Mutations in a minibinder against a cellulose binding domain-containing protein

The binder covers a surface built mostly from β-strands on a cellulose binding domain-containing protein of Micromonospora zamorensis. Exposed tryptophans and valines lie there among polar and charged residues, beside a strand edge open to backbone pairing. All structures and binding outcomes described here are computed, and none has been tested by experiment.

Target sequence: MQARDEAGHLSQLSAPITVTTLPPPPSCAVRSVVRQWPDGFVAHLVVENTGSTAVDGWTMTWRFWAGQQVQGIWGAKTVDRLNNSYLRVGNTSRNAVIPPGGTVSLGLVATGTQLPEEITLNGGLCTVADE

Starting binder, 68 residues: MLRIRELMSGPFDSVDDIEVDNATETRDGNVLTYRFKMGPNTYVLLAFRRDPDNPDEYDRLSVYLIEL

This is the structural model for those sequences.
Amino acid sequence: MQARDEAGHLSQLSAPITVTTLPPPPSCAVRSVVRQWPDGFVAHLVVENTGSTAVDGWTMTWRFWAGQQVQGIWGAKTVDRLNNSYLRVGNTSRNAVIPPGGTVSLGLVATGTQLPEEITLNGGLCTVADE
Amino acid sequence: MLRIRELMSGPFDSVDDIEVDNATETRDGNVLTYRFKMGPNTYVLLAFRRDPDNPDEYDRLSVYLIEL
């Protein structure tokens, strides 16, 4: 990277790159409504941006510990399902912005009885506001 | 004997991007349904109702458990 050395040199360098420090992960809280049966569960999740800055573009992750398989997801796009122990989802075209104090809703249906754990928003671990 | 239980129903913020694996997908008017097996004698049916103000989005979900 040549942040200081772009003046005056005509070496045909590539376009300047922007050096950006990563912002701190957002603060977040998650609430869920869950219904379970012996073979699976359905969950509706409401994730709140509890920080003071807007989230613009998001990825959420969570973990399963008992081999749960996701059969469906809505309000988010699947990005990665690593060994069914880790799921990464991203915003849709319509819910990328979560203002401070705002929420986004998503849901899933999966096998097993253990609910998603360690839910993160852009790398920030969300607190559980269970109701 | 066939049993149908409503597990969940209600409005929520409008969503798009519904992904359901290995399901029979049916659209009947404003309702999009997915039916799939989840258990030896058990099916799940997801019924998404189209948001009348945002035609590519759904603002209501009902979830049924169907036991054969």
């Amino acid at each position: 990277m040549q942040a200081r050395d772009e003046a005056g040199h005509l070496s045909q360098l590539s376009a300047p790159i922007t050096v950006t420090t990563l912002p701190p992960p957002p603060s977040c809280a998650v609430r869920s409504v869950v219904r379970q049966w012996p073979d699976g569960f359905v969950a509706h999740l409401v994730v709140e941006n509890t920080g003071s800055t807007a989230v613009d573009g998001w990825t959420m992750t969570w973990r399963f510990w008992a081999g749960q398989q996701v059969q469906g997801i809505w309000g988010a796009k699947t990005v990665d399902r690593l060994n069914n122990s880790y799921l990464r989802v991203g915003n849709t075209s319509r819910n990328a912005v979560i203002p401070p104090g705002g929420t986004v809703s998503l849901g899933l249906v999966a096998t097993g009885t253990q609910l998603p754990e360690e839910i993160t928003l852009n790398g920030g671990l969300c607190t559980v506001a269970d109701e | 004997m066939l049993r149908i239980r409503e597990l969940m129903s209600g409005p929520f913020d409008s969503v798009d991007d519904i992904e359901v694996d290995n399901a029979t997908e049916t659209r009947d008017g404003n309702v999009l349904t997915y039916r799939f097996k989840m258990g030896p004698n058990t099916y799940v049916l997801l019924a998404f109702r189209r948001d009348p103000d945002n035609p590519d989005e759904y603002d209501r979900l009902s979830v049924y458990l169907i036991e054969l």

Each design is made from the best one so far, called the parent, and is compared with it.

The first design combines E to L at position 19 with M to N at position 38. Binder E19 pairs its backbone with target I73, lies against K77 and hydrogen bonds to T78, while binder M38 nestles among target W37, D39, Q71 and V109 to T111. The design ranks far worse. It has no reliable modeled pose, so its contacts cannot be read. Removing a polar anchor and a hydrophobic one together may be responsible, but their shares cannot be separated.

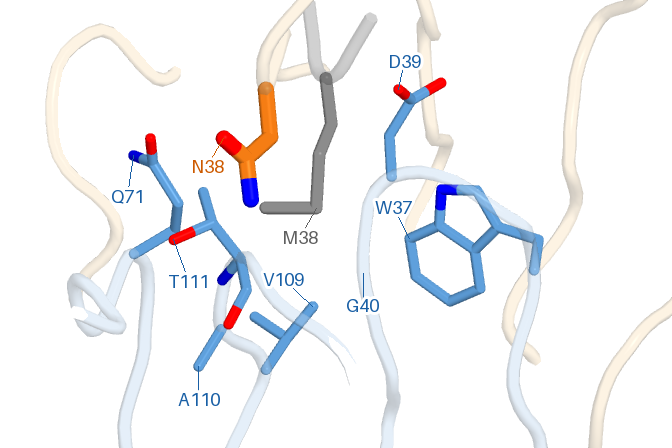
M to N at position 38, overlaid on the parent's pose near target W37, Q71 and V109, with the old side chain gray, the new one orange and target residues blue. Here and below, any dashes link polar atoms that lie close in one sampled model; the discussion ignores those that don't recur across predictions.

E to M at position 19 changes only the glutamate that meets target I73, K77 and T78. Predicted affinity decreases. Methionine keeps the backbone pairing and leans on I73, but loses the K77 contact and the hydrogen bonds to T78. This site probably needs a polar acceptor, which neither methionine nor leucine supplies well.

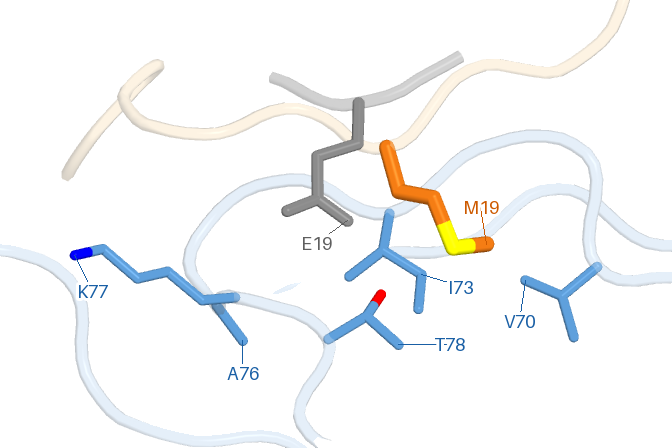
E to M at position 19, with target I73, K77 and T78.

The next design pairs F to Y at position 36 with L to Y at position 65. Binder F36 rests against target Q71 and V109, and binder L65 against target W37. The pair is predicted to be severely damaging. Both tyrosines keep these partners and Y36 also reaches target G72, but binder D21 loses its backbone pairing with target Q71. The added bulk may disturb the strand edge, though either mutation could be the cause.

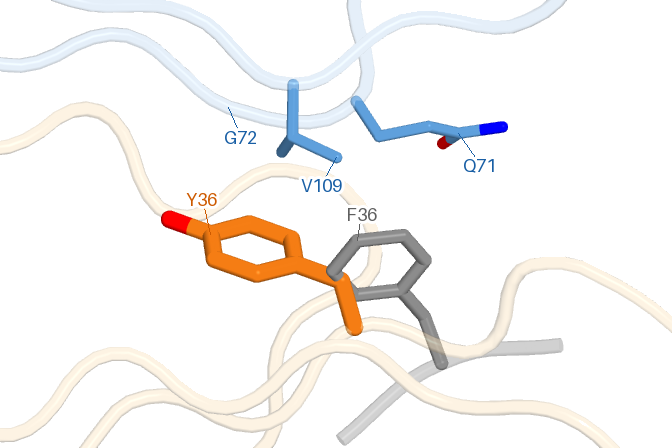
F to Y at position 36, with target Q71, G72 and V109.

L to Q at position 7 replaces a leucine that contacts target R35 and W37 and hydrogen bonds to R35 through its backbone. The mutation is predicted to be tolerated, with no clear gain, and the parent stays. Glutamine preserves all of these interactions, suggesting that backbone placement and side-chain reach matter more here than hydrophobicity.

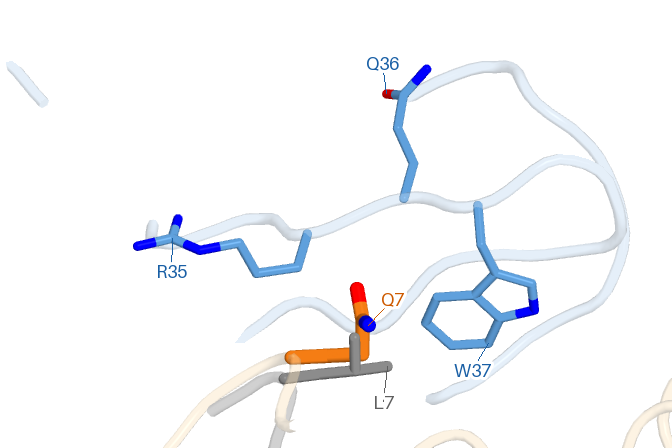
L to Q at position 7, with target R35 and W37.

F to L at position 36 removes the ring lying against target Q71 and V109. This design comes out ahead in the prediction and becomes the parent. Leucine retains the Q71 contact, and target V109 is now met by binder V44. A smaller aliphatic side chain plausibly lets the binder settle more comfortably against the strand edge.

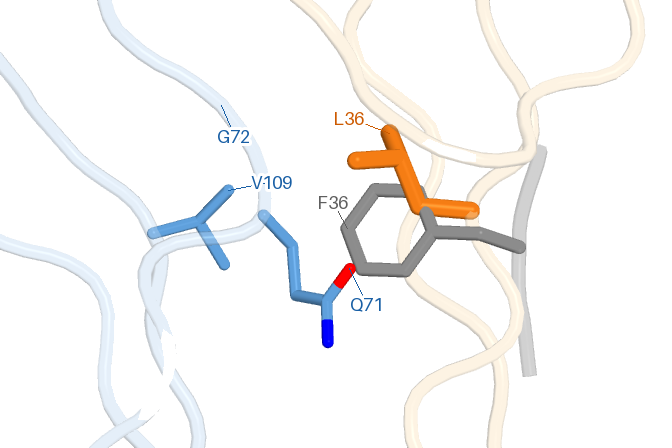
F to L at position 36, with target Q71, G72 and V109.

V to L at position 15 lengthens a loop residue that touches target G75. Predicted affinity is essentially unchanged, and the mutation is not kept. Leucine contacts target W74 instead, and binder S14 and D16 gain backbone hydrogen bonds to G75. The loop seems able to adopt different arrangements of similar value.

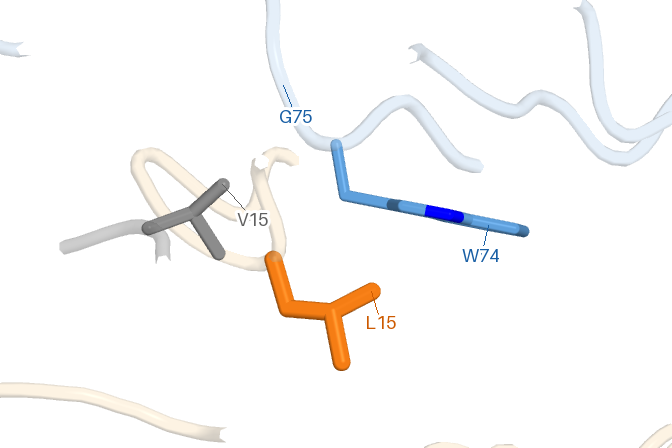
V to L at position 15, with target W74 and G75.

S to G at position 14 is combined with D to N at position 21. Binder S14 has no persistent target contact, and binder D21 pairs its backbone with target Q71. The design is expected to be a stronger binder, and both mutations join L36 in the new parent. G14 makes no persistent contact either, whereas N21 keeps the pairing and adds a hydrogen bond and side-chain contact with Q71. Binder K37 also gains a backbone hydrogen bond to Q71, and L36 reaches target V109. A neutral amide, able to donate and accept hydrogen bonds, may suit the glutamine, but glycine could also help by relaxing the loop.

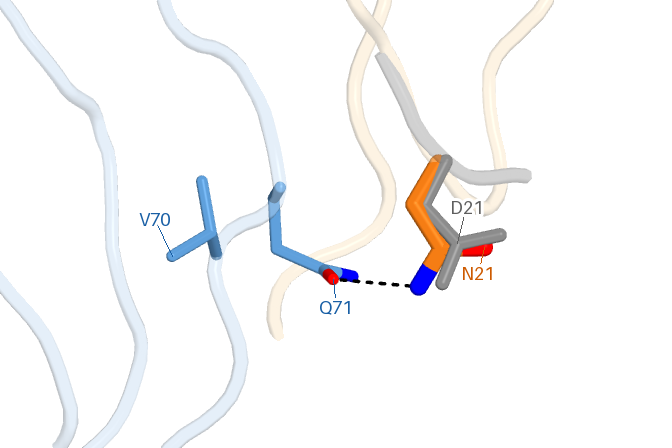
D to N at position 21, with target V70 and Q71.

L to H at position 36 puts a polar ring where leucine touches target Q71 and V109. Predicted affinity decreases sharply. Histidine hydrogen bonds to the Q71 backbone but leaves V109, and binder N21 loses its added hydrogen bond to Q71. A rigid, polar ring probably fits this partly hydrophobic site poorly and disturbs its neighbors.

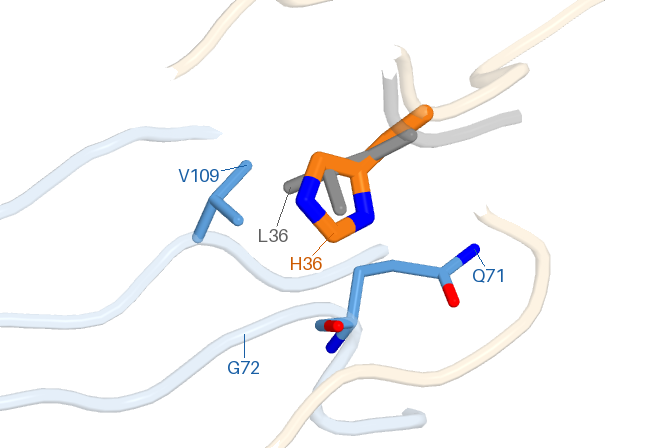
L to H at position 36, with target Q71, G72 and V109.

L to F at position 36 restores the starting residue in place of the leucine beside target Q71 and V109. The design ranks worse. Phenylalanine meets Q71 and G72 but not V109, and binder M38 loses touch with target A110. Since phenylalanine is also hydrophobic, size or shape is the likelier problem.

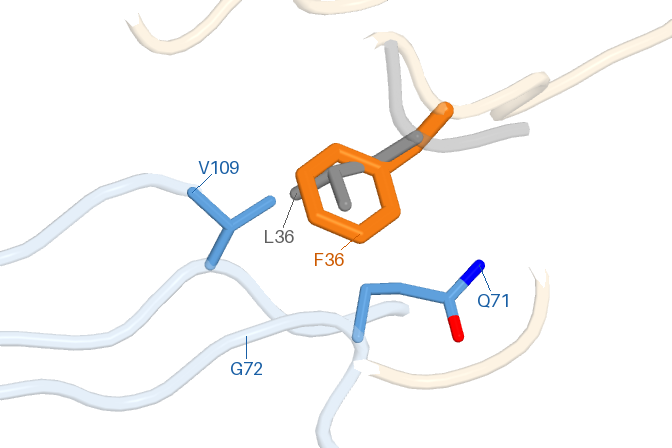
L to F at position 36, with target Q71, G72 and V109.

Another design carries M to E at position 8 and L to Y at position 65. Binder M8 spans target V33, V42 and H44, and binder L65 lies against target W37. It comes out far behind in the prediction. E8 hydrogen bonds to H44 but abandons both valines, while Y65 stays on W37. A carboxylate is a poor cover for a hydrophobic patch, yet the tyrosine, present in an earlier unfavorable pair, may share the blame.

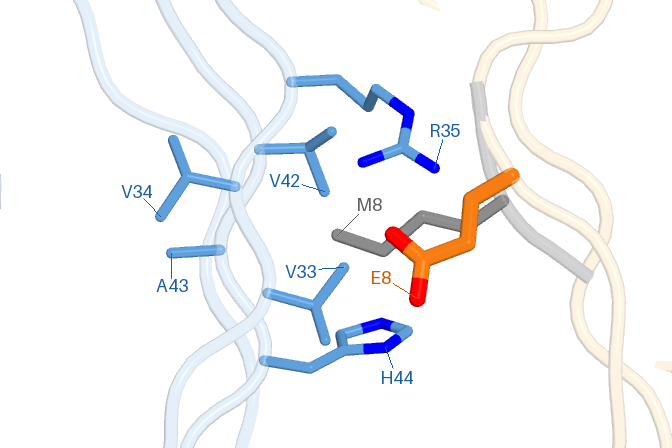
M to E at position 8, with target V33, V42 and H44.

G to I at position 10 and P to K at position 11 alter binder residues with no lasting target contact. The pair is predicted to be tolerated without benefit and is not carried forward. I10 reaches target H44, as does binder F12, while K11 finds no partner. Binder M8 loses H44, so the new contacts may simply replace an old one.

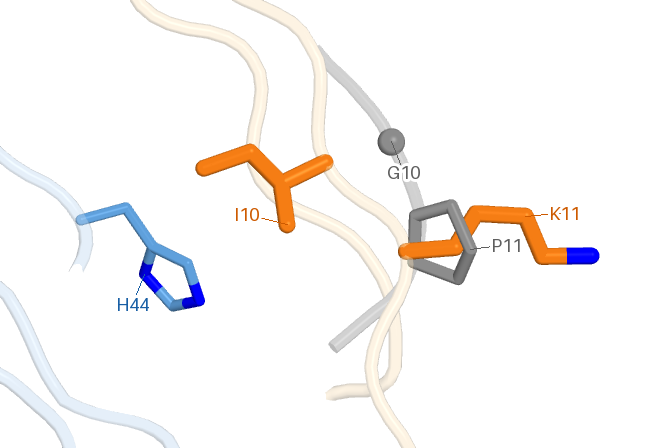
G to I at position 10 and P to K at position 11, with target H44.

L to Y at position 36 changes only the leucine facing target Q71 and V109. The design is expected to be a much weaker binder. Tyrosine lies against Q71 and G72, and the hydrogen bonds to Q71 that binder N21 and K37 had gained disappear. As with the other rings here, crowding of the strand edge is a reasonable explanation, and this mutation could account for much of the earlier double-tyrosine result.

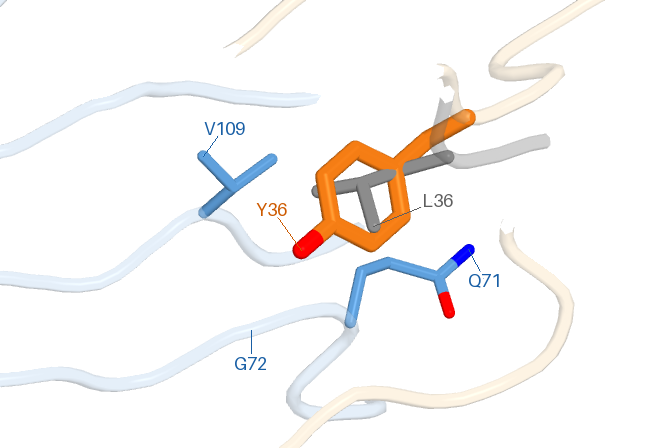
L to Y at position 36, with target Q71, G72 and V109.

N to S at position 21 shortens the side chain that hydrogen bonds to target Q71. The mutation is predicted to be damaging. Serine keeps the backbone pairing and still touches Q71, but the additional hydrogen bond is lost, probably for lack of reach. This supports a role for asparagine, without showing whether G14 also contributes.

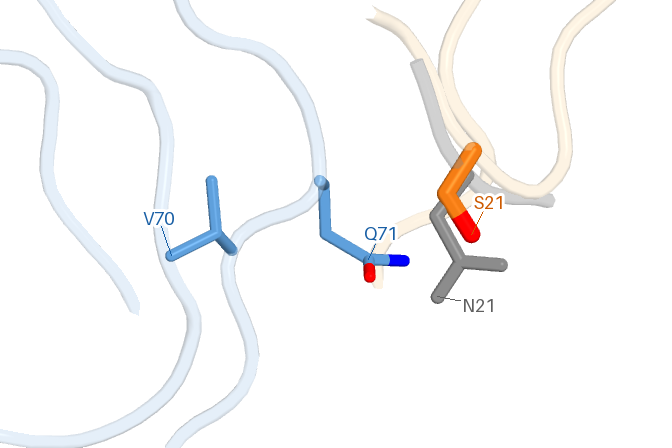
N to S at position 21, with target V70 and Q71.

D to E at position 13 comes with E to K at position 57. Binder D13 touches target S105, and binder E57 forms a salt bridge with target R94. The design ranks worse. Both new residues only graze those partners, and binder E19 loses its hydrogen bonds to target T78. Placing a positive charge near the arginine is a plausible cause, although neither mutation is isolated.

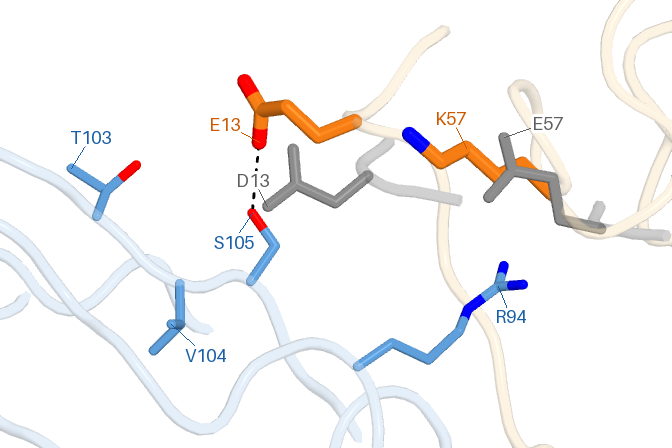
D to E at position 13 and E to K at position 57, with target R94 and S105.

L to I at position 36 moves the branch point of the side chain that contacts target Q71 and V109. Predicted affinity stays about level, and leucine is retained. Isoleucine touches Q71 but not V109. Compact aliphatic character therefore appears more important than the V109 contact itself.

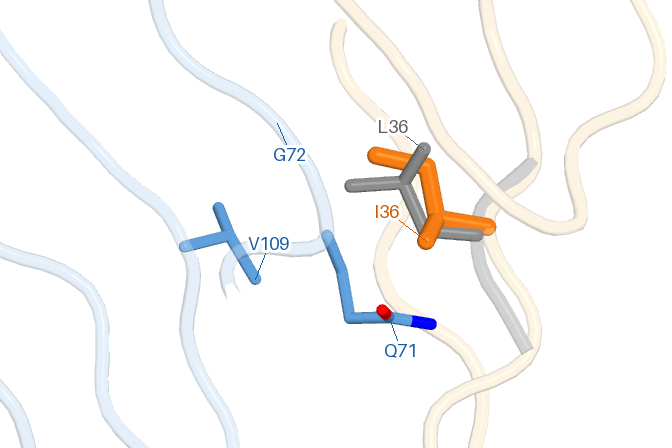
L to I at position 36, with target Q71, G72 and V109.

K to A at position 37 accompanies F to W at position 48. Binder K37 hydrogen bonds to target Q71 through its backbone, and binder F48 rests on target W74. The design ranks about the same, leaving the parent in place. Alanine keeps the backbone bond, which needs no particular side chain, and tryptophan keeps the W74 contact. There seems to be room for a larger ring, though offsetting effects cannot be excluded.

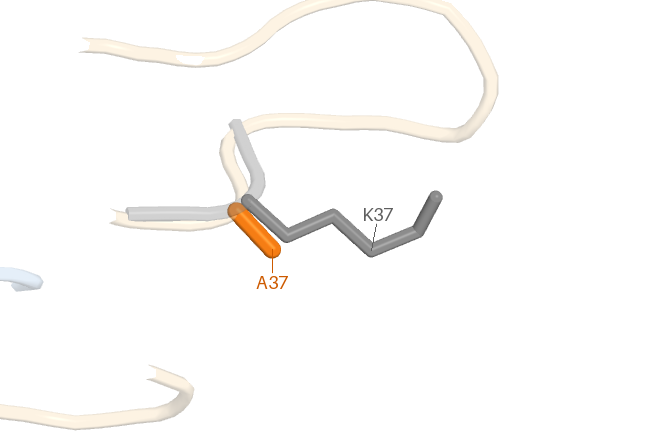
K to A at position 37, with no target residue near enough to be drawn.

L to F at position 65 enlarges a residue lying against target W37. It comes out behind in the prediction. Phenylalanine still touches W37, while binder M8 loses target H44 and binder M38 loses target A110. The local contacts offer no clear explanation, but both designs with tyrosine here also rank worse, consistent with rings fitting less well than leucine.

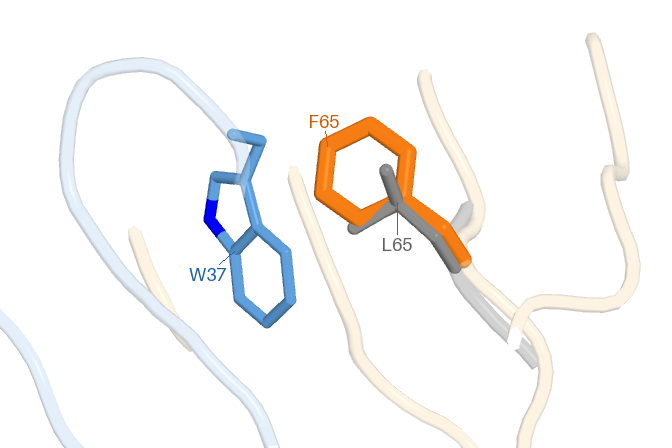
L to F at position 65, with target W37.

D to H at position 17 replaces an aspartate that forms a salt bridge with target K77. The mutation is predicted to be tolerated but brings no improvement, and is not adopted. Histidine lies against target K77 and T92, and its backbone hydrogen bonds to G75. These contacts may compensate for the salt bridge, or the charge pair may contribute little.

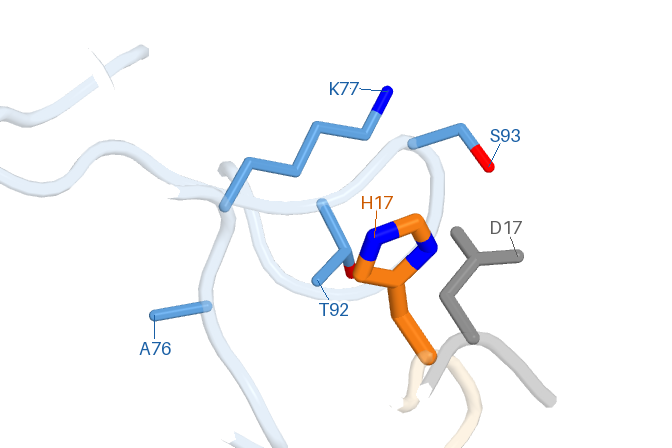
D to H at position 17, with target K77 and T92.

The best design overall carries S to G at position 14, D to N at position 21 and F to L at position 36. It ranks far better than the starting binder, and its interface is modeled with confidence.

Final binder sequence: MLRIRELMSGPFDGVDDIEVNNATETRDGNVLTYRLKMGPNTYVLLAFRRDPDNPDEYDRLSVYLIEL

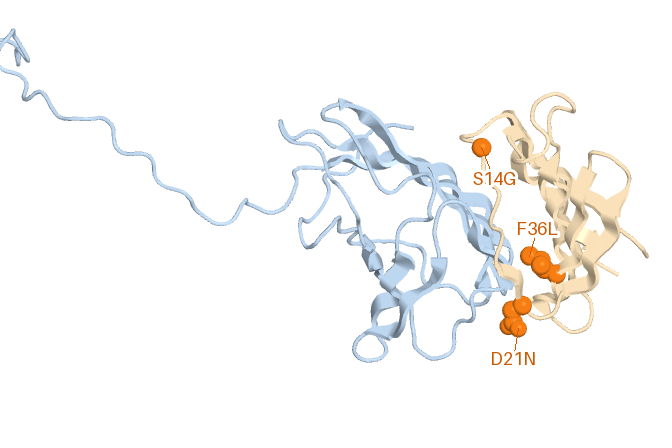
The final complex, with the target pale blue, the binder pale orange and the side chains that differ from the start as orange spheres.

For this target, the predictions favor a binder that pairs its backbone with the strand edge at target Q71 and I73. Along that edge they favor glutamate at binder position 19 to hydrogen bond with target T78, asparagine at 21 to engage target Q71, and leucine or isoleucine at 36. Hydrophobic side chains supply most of the remaining modeled interface: binder M38, V44 and L65 meet target W37, binder F12, I18, L46, F48 and L61 cover target W74, and binder M8 and V63 meet target V42. Many of these are never varied, and the case for methionine at 8 and 38, or for an acid at 57 facing target R94, rests on paired mutations. Binder positions 7, 10, 11, 15, 17, 37 and 48 accept the substitutions tried. The predictions argue against rings at binder positions 36 and 65, a hydrophobic residue at 19 and a shortened side chain at 21.